Nanobody mutations against a Saccharopolyspora lipoprotein

A lone arginine supplies the only positive side chain in the binding site on this Saccharopolyspora lipoprotein, a surface of strands and loops that also carries an acidic stretch and several small nonpolar residues.

Target sequence: MANFDPCTALSAEQLQAQGVEAPGAPVDQGVGEVGCDFDSEDLVLTLLKADGRDLSYWEGRRNNFDKFENNQVASRRGISGVAAGGMGQGVCRQIVEAGGGSVIAQVTYSSDQIQGNDPCAKALEIAQQIEPKLPK

Starting nanobody (VHH): QVQLVESGGGLVQAGGSLRLSCAASRSKFVIINMGWYRQAPGKQRELVADINYDGNIRYADSVKGRFTIARDNAKNTAYLQMNSLKPEDTAVYYCNAIDSLRIRQGLWGQGTQVTVSS

Backbone model:
Amino acid sequence: MANFDPCTALSAEQLQAQGVEAPGAPVDQGVGEVGCDFDSEDLVLTLLKADGRDLSYWEGRRNNFDKFENNQVASRRGISGVAAGGMGQGVCRQIVEAGGGSVIAQVTYSSDQIQGNDPCAKALEIAQQIEPKLPK
Amino acid sequence: QVQLVESGGGLVQAGGSLRLSCAASRSKFVIINMGWYRQAPGKQRELVADINYDGNIRYADSVKGRFTIARDNAKNTAYLQMNSLKPEDTAVYYCNAIDSLRIRQGLWGQGTQVTVSS
Repeated sequence: MANFDPCTALSAEQLQAQGVEAPGAPVDQGVGEVGCDFDSEDLVLTLLKADGRDLSYWEGRRNNFDKFENNQVASRRGISGVAAGGMGQGVCRQIVEAGGGSVIAQVTYSSDQIQGNDPCAKALEIAQQIEPKLPK
Repeated sequence: QVQLVESGGGLVQAGGSLRLSCAASRSKFVIINMGWYRQAPGKQRELVADINYDGNIRYADSVKGRFTIARDNAKNTAYLQMNSLKPEDTAVYYCNAIDSLRIRQGLWGQGTQVTVSS
């Protein structure tokens, strides 16, 4: 994962198509999750990498989620998840196995944009755009 | 950028009451949880009370029946009514809020001194 940079993974055109603006702002979520926030009036896209946290790490933490569903992003294993407390609150993360760890695409809608928007579907779509740039 | 604006606190005699408030300003995201932790000198920070967006509440055993937490979702503001105060309640009280962007990371206020004299 050393060569994957969440801040440059998507072009400005790809970000704008997803409803957010470049450039991103770097974030460090604490232990093992670093990346970028891409902001707009309606939502924030948070792209993170978590070195060494493969899907078994996340499987062991199912109790931290209100939603935990295994899926796929292209040929990679993934998880669509909503952290405990977040169900119905406009937030979801798509976790994708990559390079012995994981990459996370999190979508967070502003409170006035929750109705009519599916953050999990959006997060999956964004993860599909990132997938070609992920290490094997 | 969510900011927490705290008010209330001060010096009160044992048996007295105080009311704390905490407003989560400038948030465009849901404030999933709001509450207070307290830290007395030489002790670790401990949960006092919290309340989620749906109105579900937790209290520390030491404050049950004496403290009441409530929130106004339209104002993104929480209130802690502290009755029957004891010298053991003396601490710095920190507002904590969790929005949907940073679930479980939380934001902390600067803290409000509560001093209960015997």

All structures and binding effects described here are inferred by computation, and none is observed experimentally. Numbering runs sequentially along each chain and follows no antibody scheme.

The starting design is the first lead. In its CDR1, Lys28 pairs with target Asp39, and Phe29 lies against target Val44, Thr108, Tyr109 and Ser110. In its CDR3, Leu101 also covers target Val44 and Thr108, while Arg102 forms a salt bridge with target Asp37.

1. F29H, L101F and R102T together are predicted to impair binding severely. The mutant cannot be placed reliably on the target, so its contacts are unknown. The mutations alter both binder residues that cover target Val44 and Thr108 and remove the charge facing Asp37, but their effects cannot be separated. None is kept.

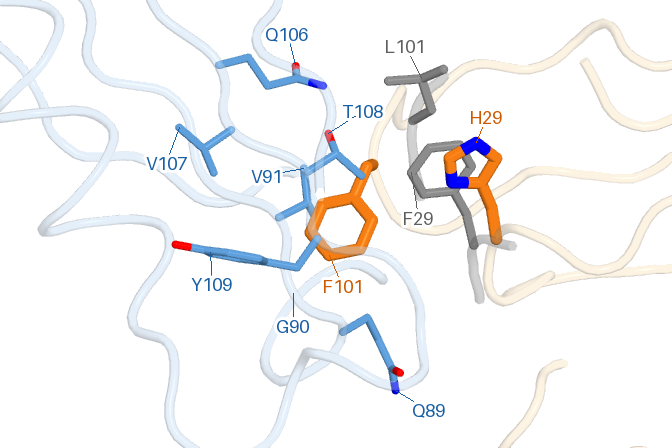
F29H and L101F, overlaid on the starting pose near target Val91, Gln106 and Thr108, with old side chains in gray, new ones in orange and target residues in blue. The close-ups each come from a single predicted structure, whose polar contacts are dashed; the text follows the consensus of the predictions, so the two can differ.

2. With K28R, S100A and R104F, predicted affinity increases. Arg28 keeps the lysine's links to target Asp39 and Ser40 and adds hydrogen bonds to Ser110 and the Glu41 backbone, as suits a guanidinium group with several donors. Ala100 touches target Val91, as serine does. Phe104 rests against target Ala83 and Arg93, where Arg104 has no stable partner. No single mutation can take the credit, and all three carry forward in the current lead.

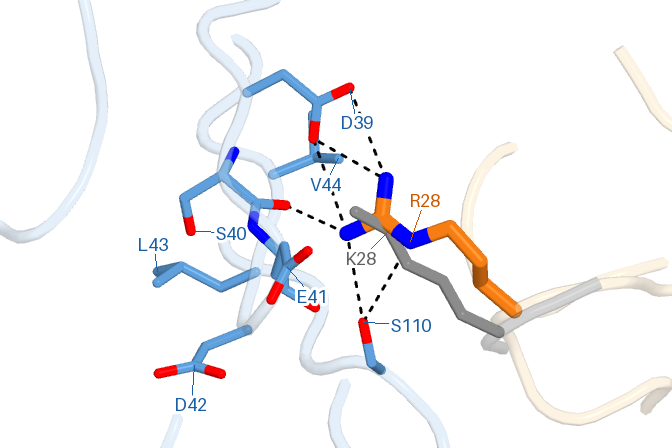
K28R beside target Asp39, Ser40, Glu41 and Ser110.

3. R28Q leaves predicted affinity about the same. Glutamine loses the salt bridge to target Asp39 but still hydrogen-bonds to Ser110 and the backbone of Ser40 and Glu41. This suggests that reaching these groups matters more than carrying a charge. The current lead retains Arg28.

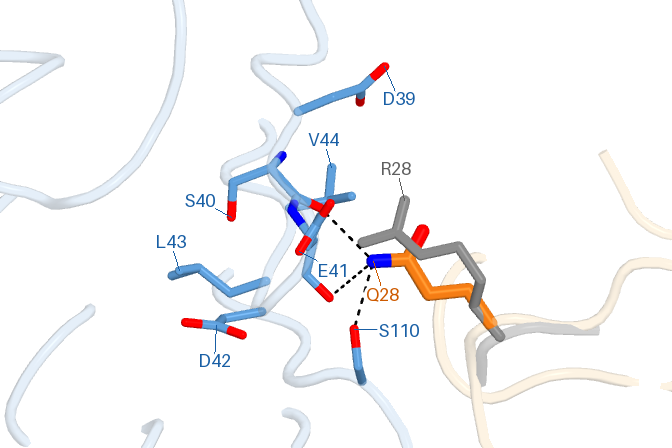
R28Q with target Asp39, Ser40, Glu41 and Ser110.

4. The mutant carrying F29W, I32N and Q105S is expected to be a much weaker binder. Trp29 meets the same four target residues as phenylalanine. Asn32 exchanges isoleucine's packing against target Gly85 and Gln89 for a hydrogen bond to the Gly85 backbone. Ser105 hydrogen-bonds to target Gln29 but lacks glutamine's packing and backbone bond there. Binder Val30 and Tyr53 each lose a contact too. Reduced packing or the larger ring could be responsible, and the set is dropped.

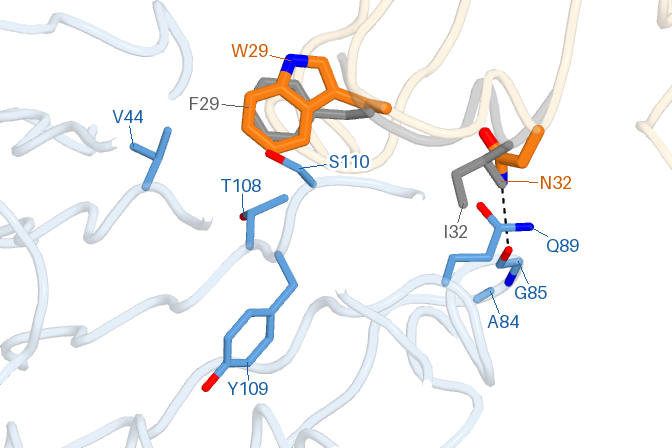
F29W and I32N among target Val44, Gly85, Gln89 and Thr108.

5. Predicted affinity is essentially unchanged by F104G. Removing the ring ends its contacts with target Ala83 and Arg93, and glycine makes no lasting replacement. That packing therefore seems to contribute little in this background, and probably does not explain the gain in mutant 2. Phe104 stays.

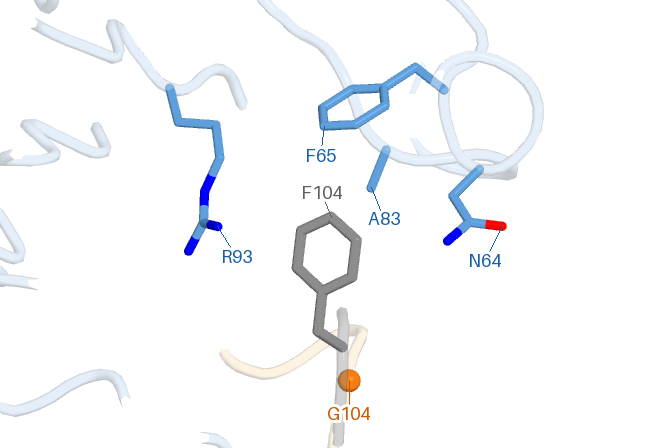
F104G near target Asn64, Phe65, Ala83 and Arg93.

6. L101S is expected to reduce affinity sharply. The backbone hydrogen bond to target Gln106 survives, as does contact with Thr108, but serine no longer reaches Val44. The likely cost is the loss of leucine's hydrophobic cover over that valine, which a small hydroxyl-bearing side chain cannot supply. The current lead keeps Leu101.

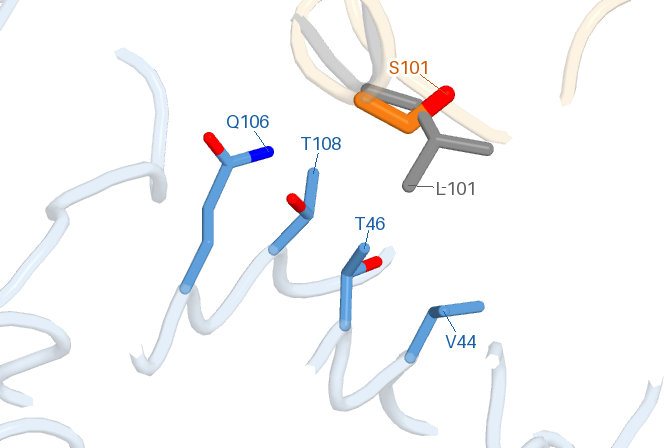
L101S facing target Val44, Thr46, Gln106 and Thr108.

7. Predicted affinity is lower with R102V. Arginine forms a salt bridge with target Asp37, whereas the short, neutral valine finds no consistent partner. Binder Tyr53 also loses contact with target Gln89. The charge pair appears to be useful here, and Arg102 is retained.

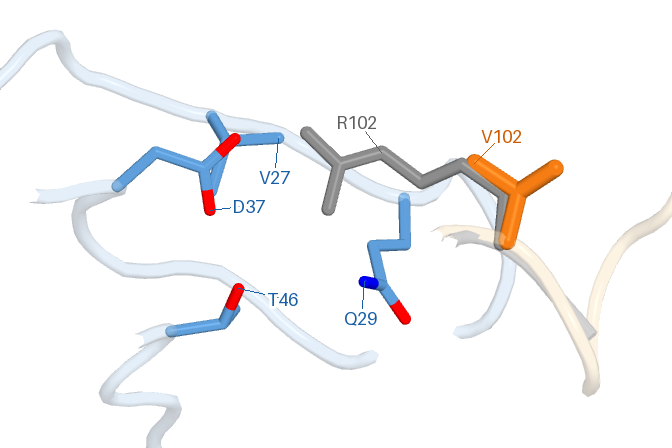
R102V near target Val27, Gln29, Asp37 and Thr46.

8. Combining R28I, L101M and I103V greatly decreases predicted affinity. Ile28 keeps the main-chain bonds to target Ser111 and touches Ser110, but loses all of arginine's polar side-chain interactions. Met101 contacts target Asp37 and Val44, giving up Thr108. Val103 still meets target Ala83 but not Val91. With three positions disturbed, the cost cannot be assigned, and the mutant is set aside.

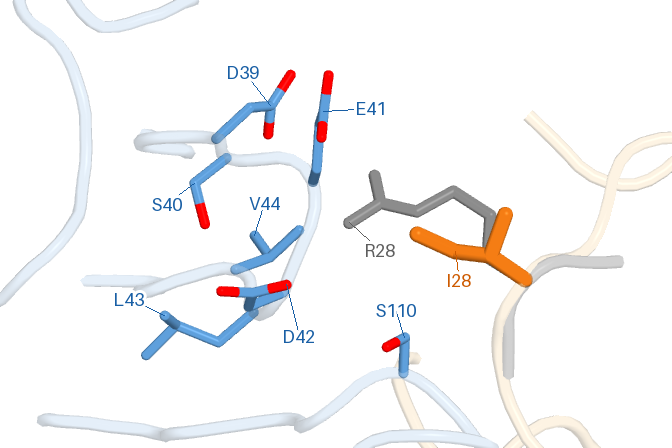
R28I alongside target Asp39, Ser40, Glu41 and Ser110.

9. V30L is predicted to impair binding. Leucine preserves valine's contacts with target Gln89 and Ser111 and adds Ile114. However, binder Arg28 loses its bond to the target Glu41 backbone, and binder Tyr53 leaves target Gln89. The larger side chain may nudge its neighbours out of position, at a cost that outweighs the extra contact. Val30 remains.

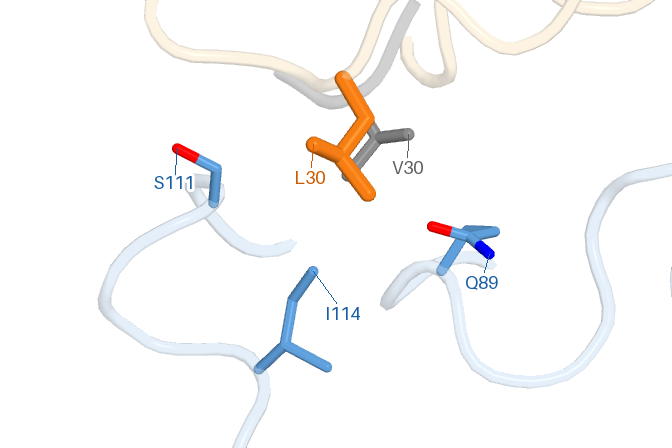
V30L with target Gln89, Ser111 and Ile114.

10. The R28N mutant is expected to be a weaker binder. Only the main-chain bonds to target Ser111 persist, while the links to Asp39, Ser40, Glu41 and Ser110 disappear. Asparagine has the same amide as the tolerated glutamine but is one methylene shorter, which points to reach as the missing property. The current lead is unchanged.

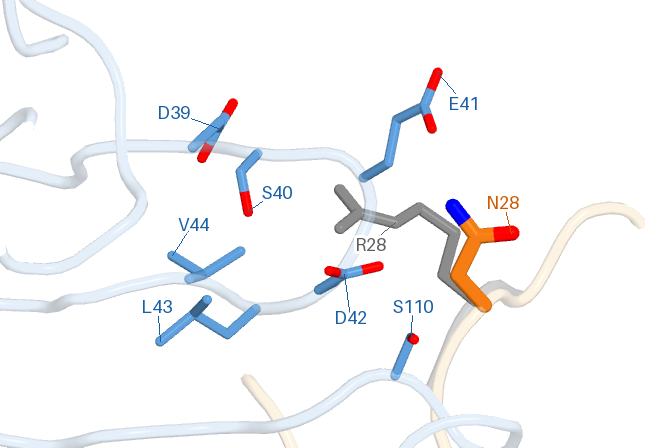
R28N near target Asp39, Ser40, Glu41 and Ser110.

11. F104Y has no clear effect on predicted affinity. In place of phenylalanine's packing against target Ala83 and Arg93, tyrosine only grazes Val31, Glu33 and Arg93. As with glycine, giving up that packing seems to cost little. The mutation is not adopted.

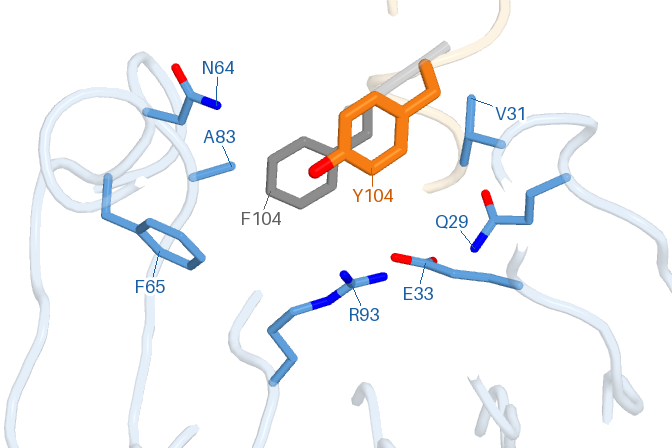
F104Y among target Val31, Glu33, Ala83 and Arg93.

12. With F29Q, predicted affinity stays roughly level. Of phenylalanine's contacts with target Val44, Thr108, Tyr109 and Ser110, glutamine keeps only Thr108, and binder Arg28 loses its hydrogen bond to target Ser110. The contacts do not explain why these losses are tolerated. Phe29 is kept.

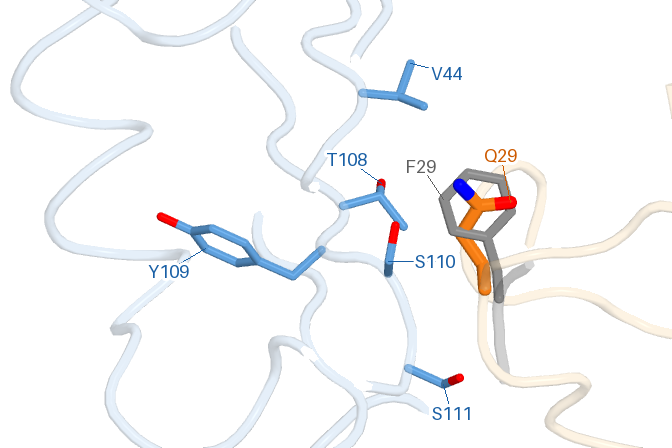
F29Q beside target Val44, Thr108, Tyr109 and Ser110.

13. N52T is expected to enhance affinity. In CDR2, Asn52 has no persistent contact, whereas threonine, with its branching methyl group, sits against target Gly85. Elsewhere, binder Ile32 gains target Gly86, binder Ile103 gains target Arg93, and the binder Ala100 backbone bonds to target Gln106. Glycines allow close approach, so a compact side chain here may help the whole nanobody settle. This mutant becomes the current lead.

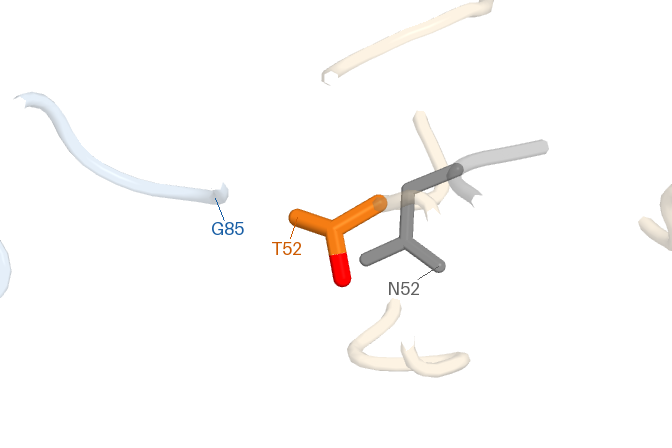
N52T next to target Gly85.

14. Predicted affinity decreases steeply with R28G. Glycine maintains the main-chain bonds to target Ser111 but has no side chain to offer Asp39, Ser40, Glu41 or Ser110. The new contacts of binder Ile32, Thr52 and Ala100 also vanish, although Phe104 regains target Ala83. Added loop flexibility may compound the lost bonds. Arg28 stays.

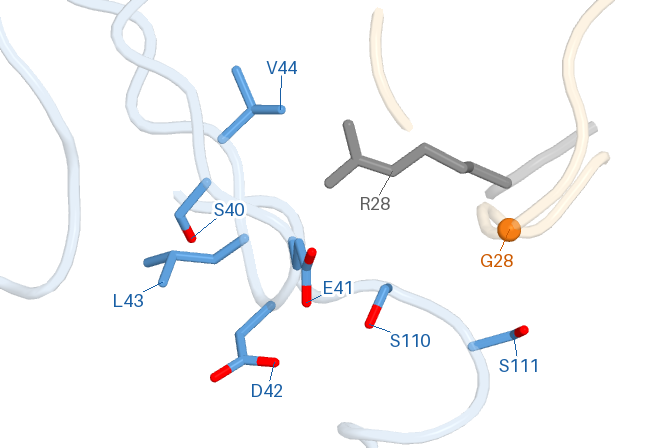
R28G with target Ser40, Glu41, Ser110 and Ser111.

15. For R28V, predicted affinity is much lower than for the current lead. Valine touches target Ser110 and keeps the backbone bonds to Ser111, and binder Phe104 again picks up target Ala83. This time the contacts gained with Thr52 survive, which suggests that losing arginine's polar network is costly in itself. Valine is not carried forward.

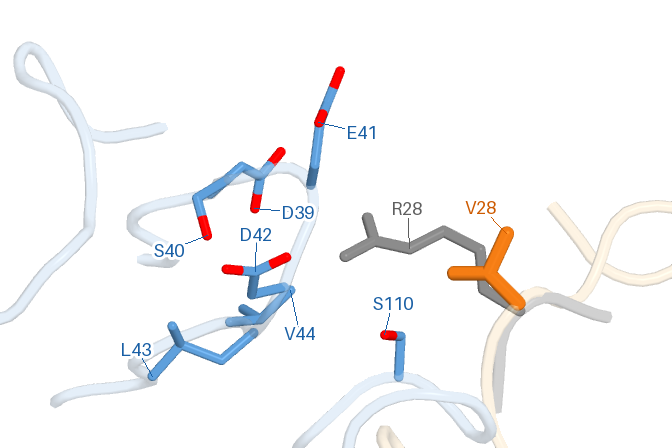
R28V beside target Asp39, Ser40, Glu41 and Ser110.

16. F104K is predicted to impair binding heavily. In the current lead, Phe104 lies against target Trp58, Phe65 and Arg93. Lysine instead contacts target Val31 and forms a salt bridge with Glu33, but brings its positive charge close to Arg93. Binder Ile32, Ala100 and Ile103 each lose a contact as well. Since glycine and tyrosine are tolerated in the previous lead, repulsion is a likelier cause than the missing ring. Phe104 remains.

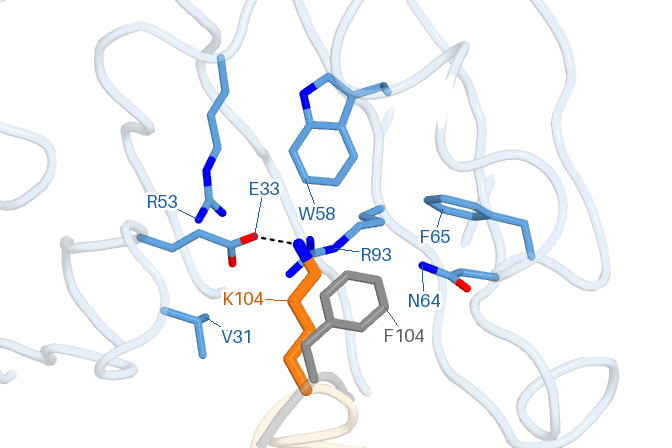
F104K among target Val31, Glu33, Trp58, Phe65 and Arg93.

17. The I103P mutant is expected to be a stronger binder. Proline keeps isoleucine's contact with target Ala83 and exchanges Arg93 for Gln106. The neighbouring binder Phe104 gains target Asn64 and Ala83 while leaving Trp58, and binder Ala100 loses its backbone bond to target Gln106. Proline restricts the backbone and may hold CDR3 in a shape that fits this surface. It joins the current lead.

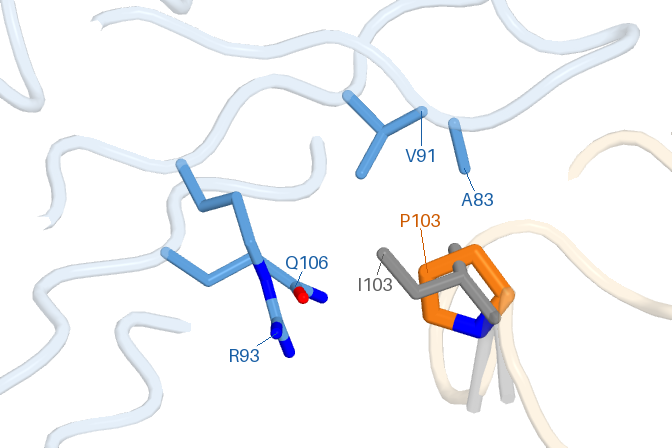
I103P facing target Ala83, Val91, Arg93 and Gln106.

18. Together, R28W, Y53F and P103A are expected to reduce affinity. Of arginine's network, Trp28 retains only the backbone pairing with target Ser111. Phe53 meets target Gln89 as tyrosine does. Ala103 merely brushes target Ala83 and loses Gln106, while binder Phe104 loses target Asn64. Positions 28 and 103 are both plausible causes, though neither is isolated. None of the mutations is kept.

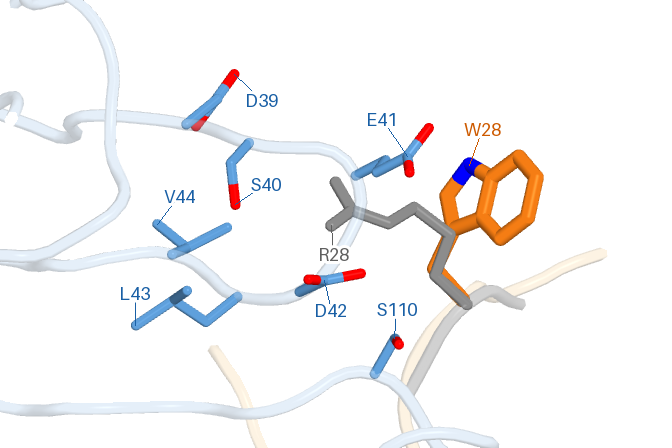
R28W alongside target Asp39, Ser40, Glu41 and Ser110.

The best design overall is mutant 17, which carries K28R, N52T, S100A, I103P and R104F. Its predicted affinity is far higher than that of the starting nanobody, and its interface is modelled with confidence.

Final sequence: QVQLVESGGGLVQAGGSLRLSCAASRSRFVIINMGWYRQAPGKQRELVADITYDGNIRYADSVKGRFTIARDNAKNTAYLQMNSLKPEDTAVYYCNAIDALRPFQGLWGQGTQVTVSS

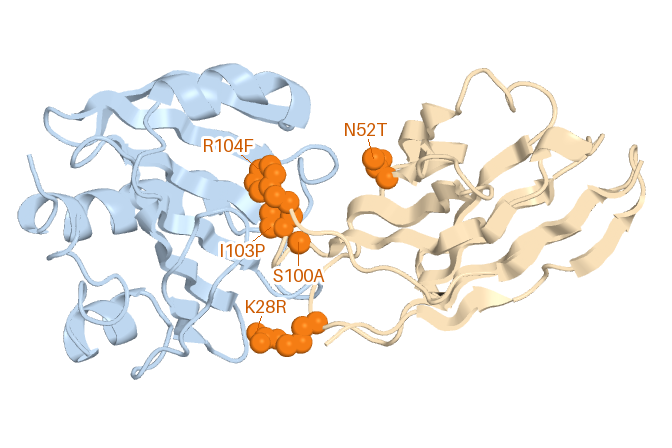
The whole final complex, with the target in pale blue, the binder in pale orange and the side chains that differ from the start as orange spheres.

The predictions favor a binder anchored by polar contacts in CDR1 and hydrophobic contact in CDR3. Binder position 28 does best with a long hydrogen-bond donor, arginine or glutamine, that reaches target Ser110 and the Ser40 and Glu41 backbone. Position 101 favors leucine over target Val44 and Thr108, and position 102 favors arginine opposite target Asp37. Around these anchors, predicted binding improves with threonine at 52 against target Gly85 and proline at 103 against target Ala83 and Gln106.

Binder positions 29 and 104 appear less demanding than their contacts suggest. Both hold phenylalanine in the final design, but in an earlier lead 29 accepts glutamine and 104 accepts glycine or tyrosine. The predictions argue against short or nonpolar side chains at 28, a small polar one at 101, loss of the salt bridge at 102, the extra bulk of leucine at 30, and a positive charge at 104 beside target Arg93.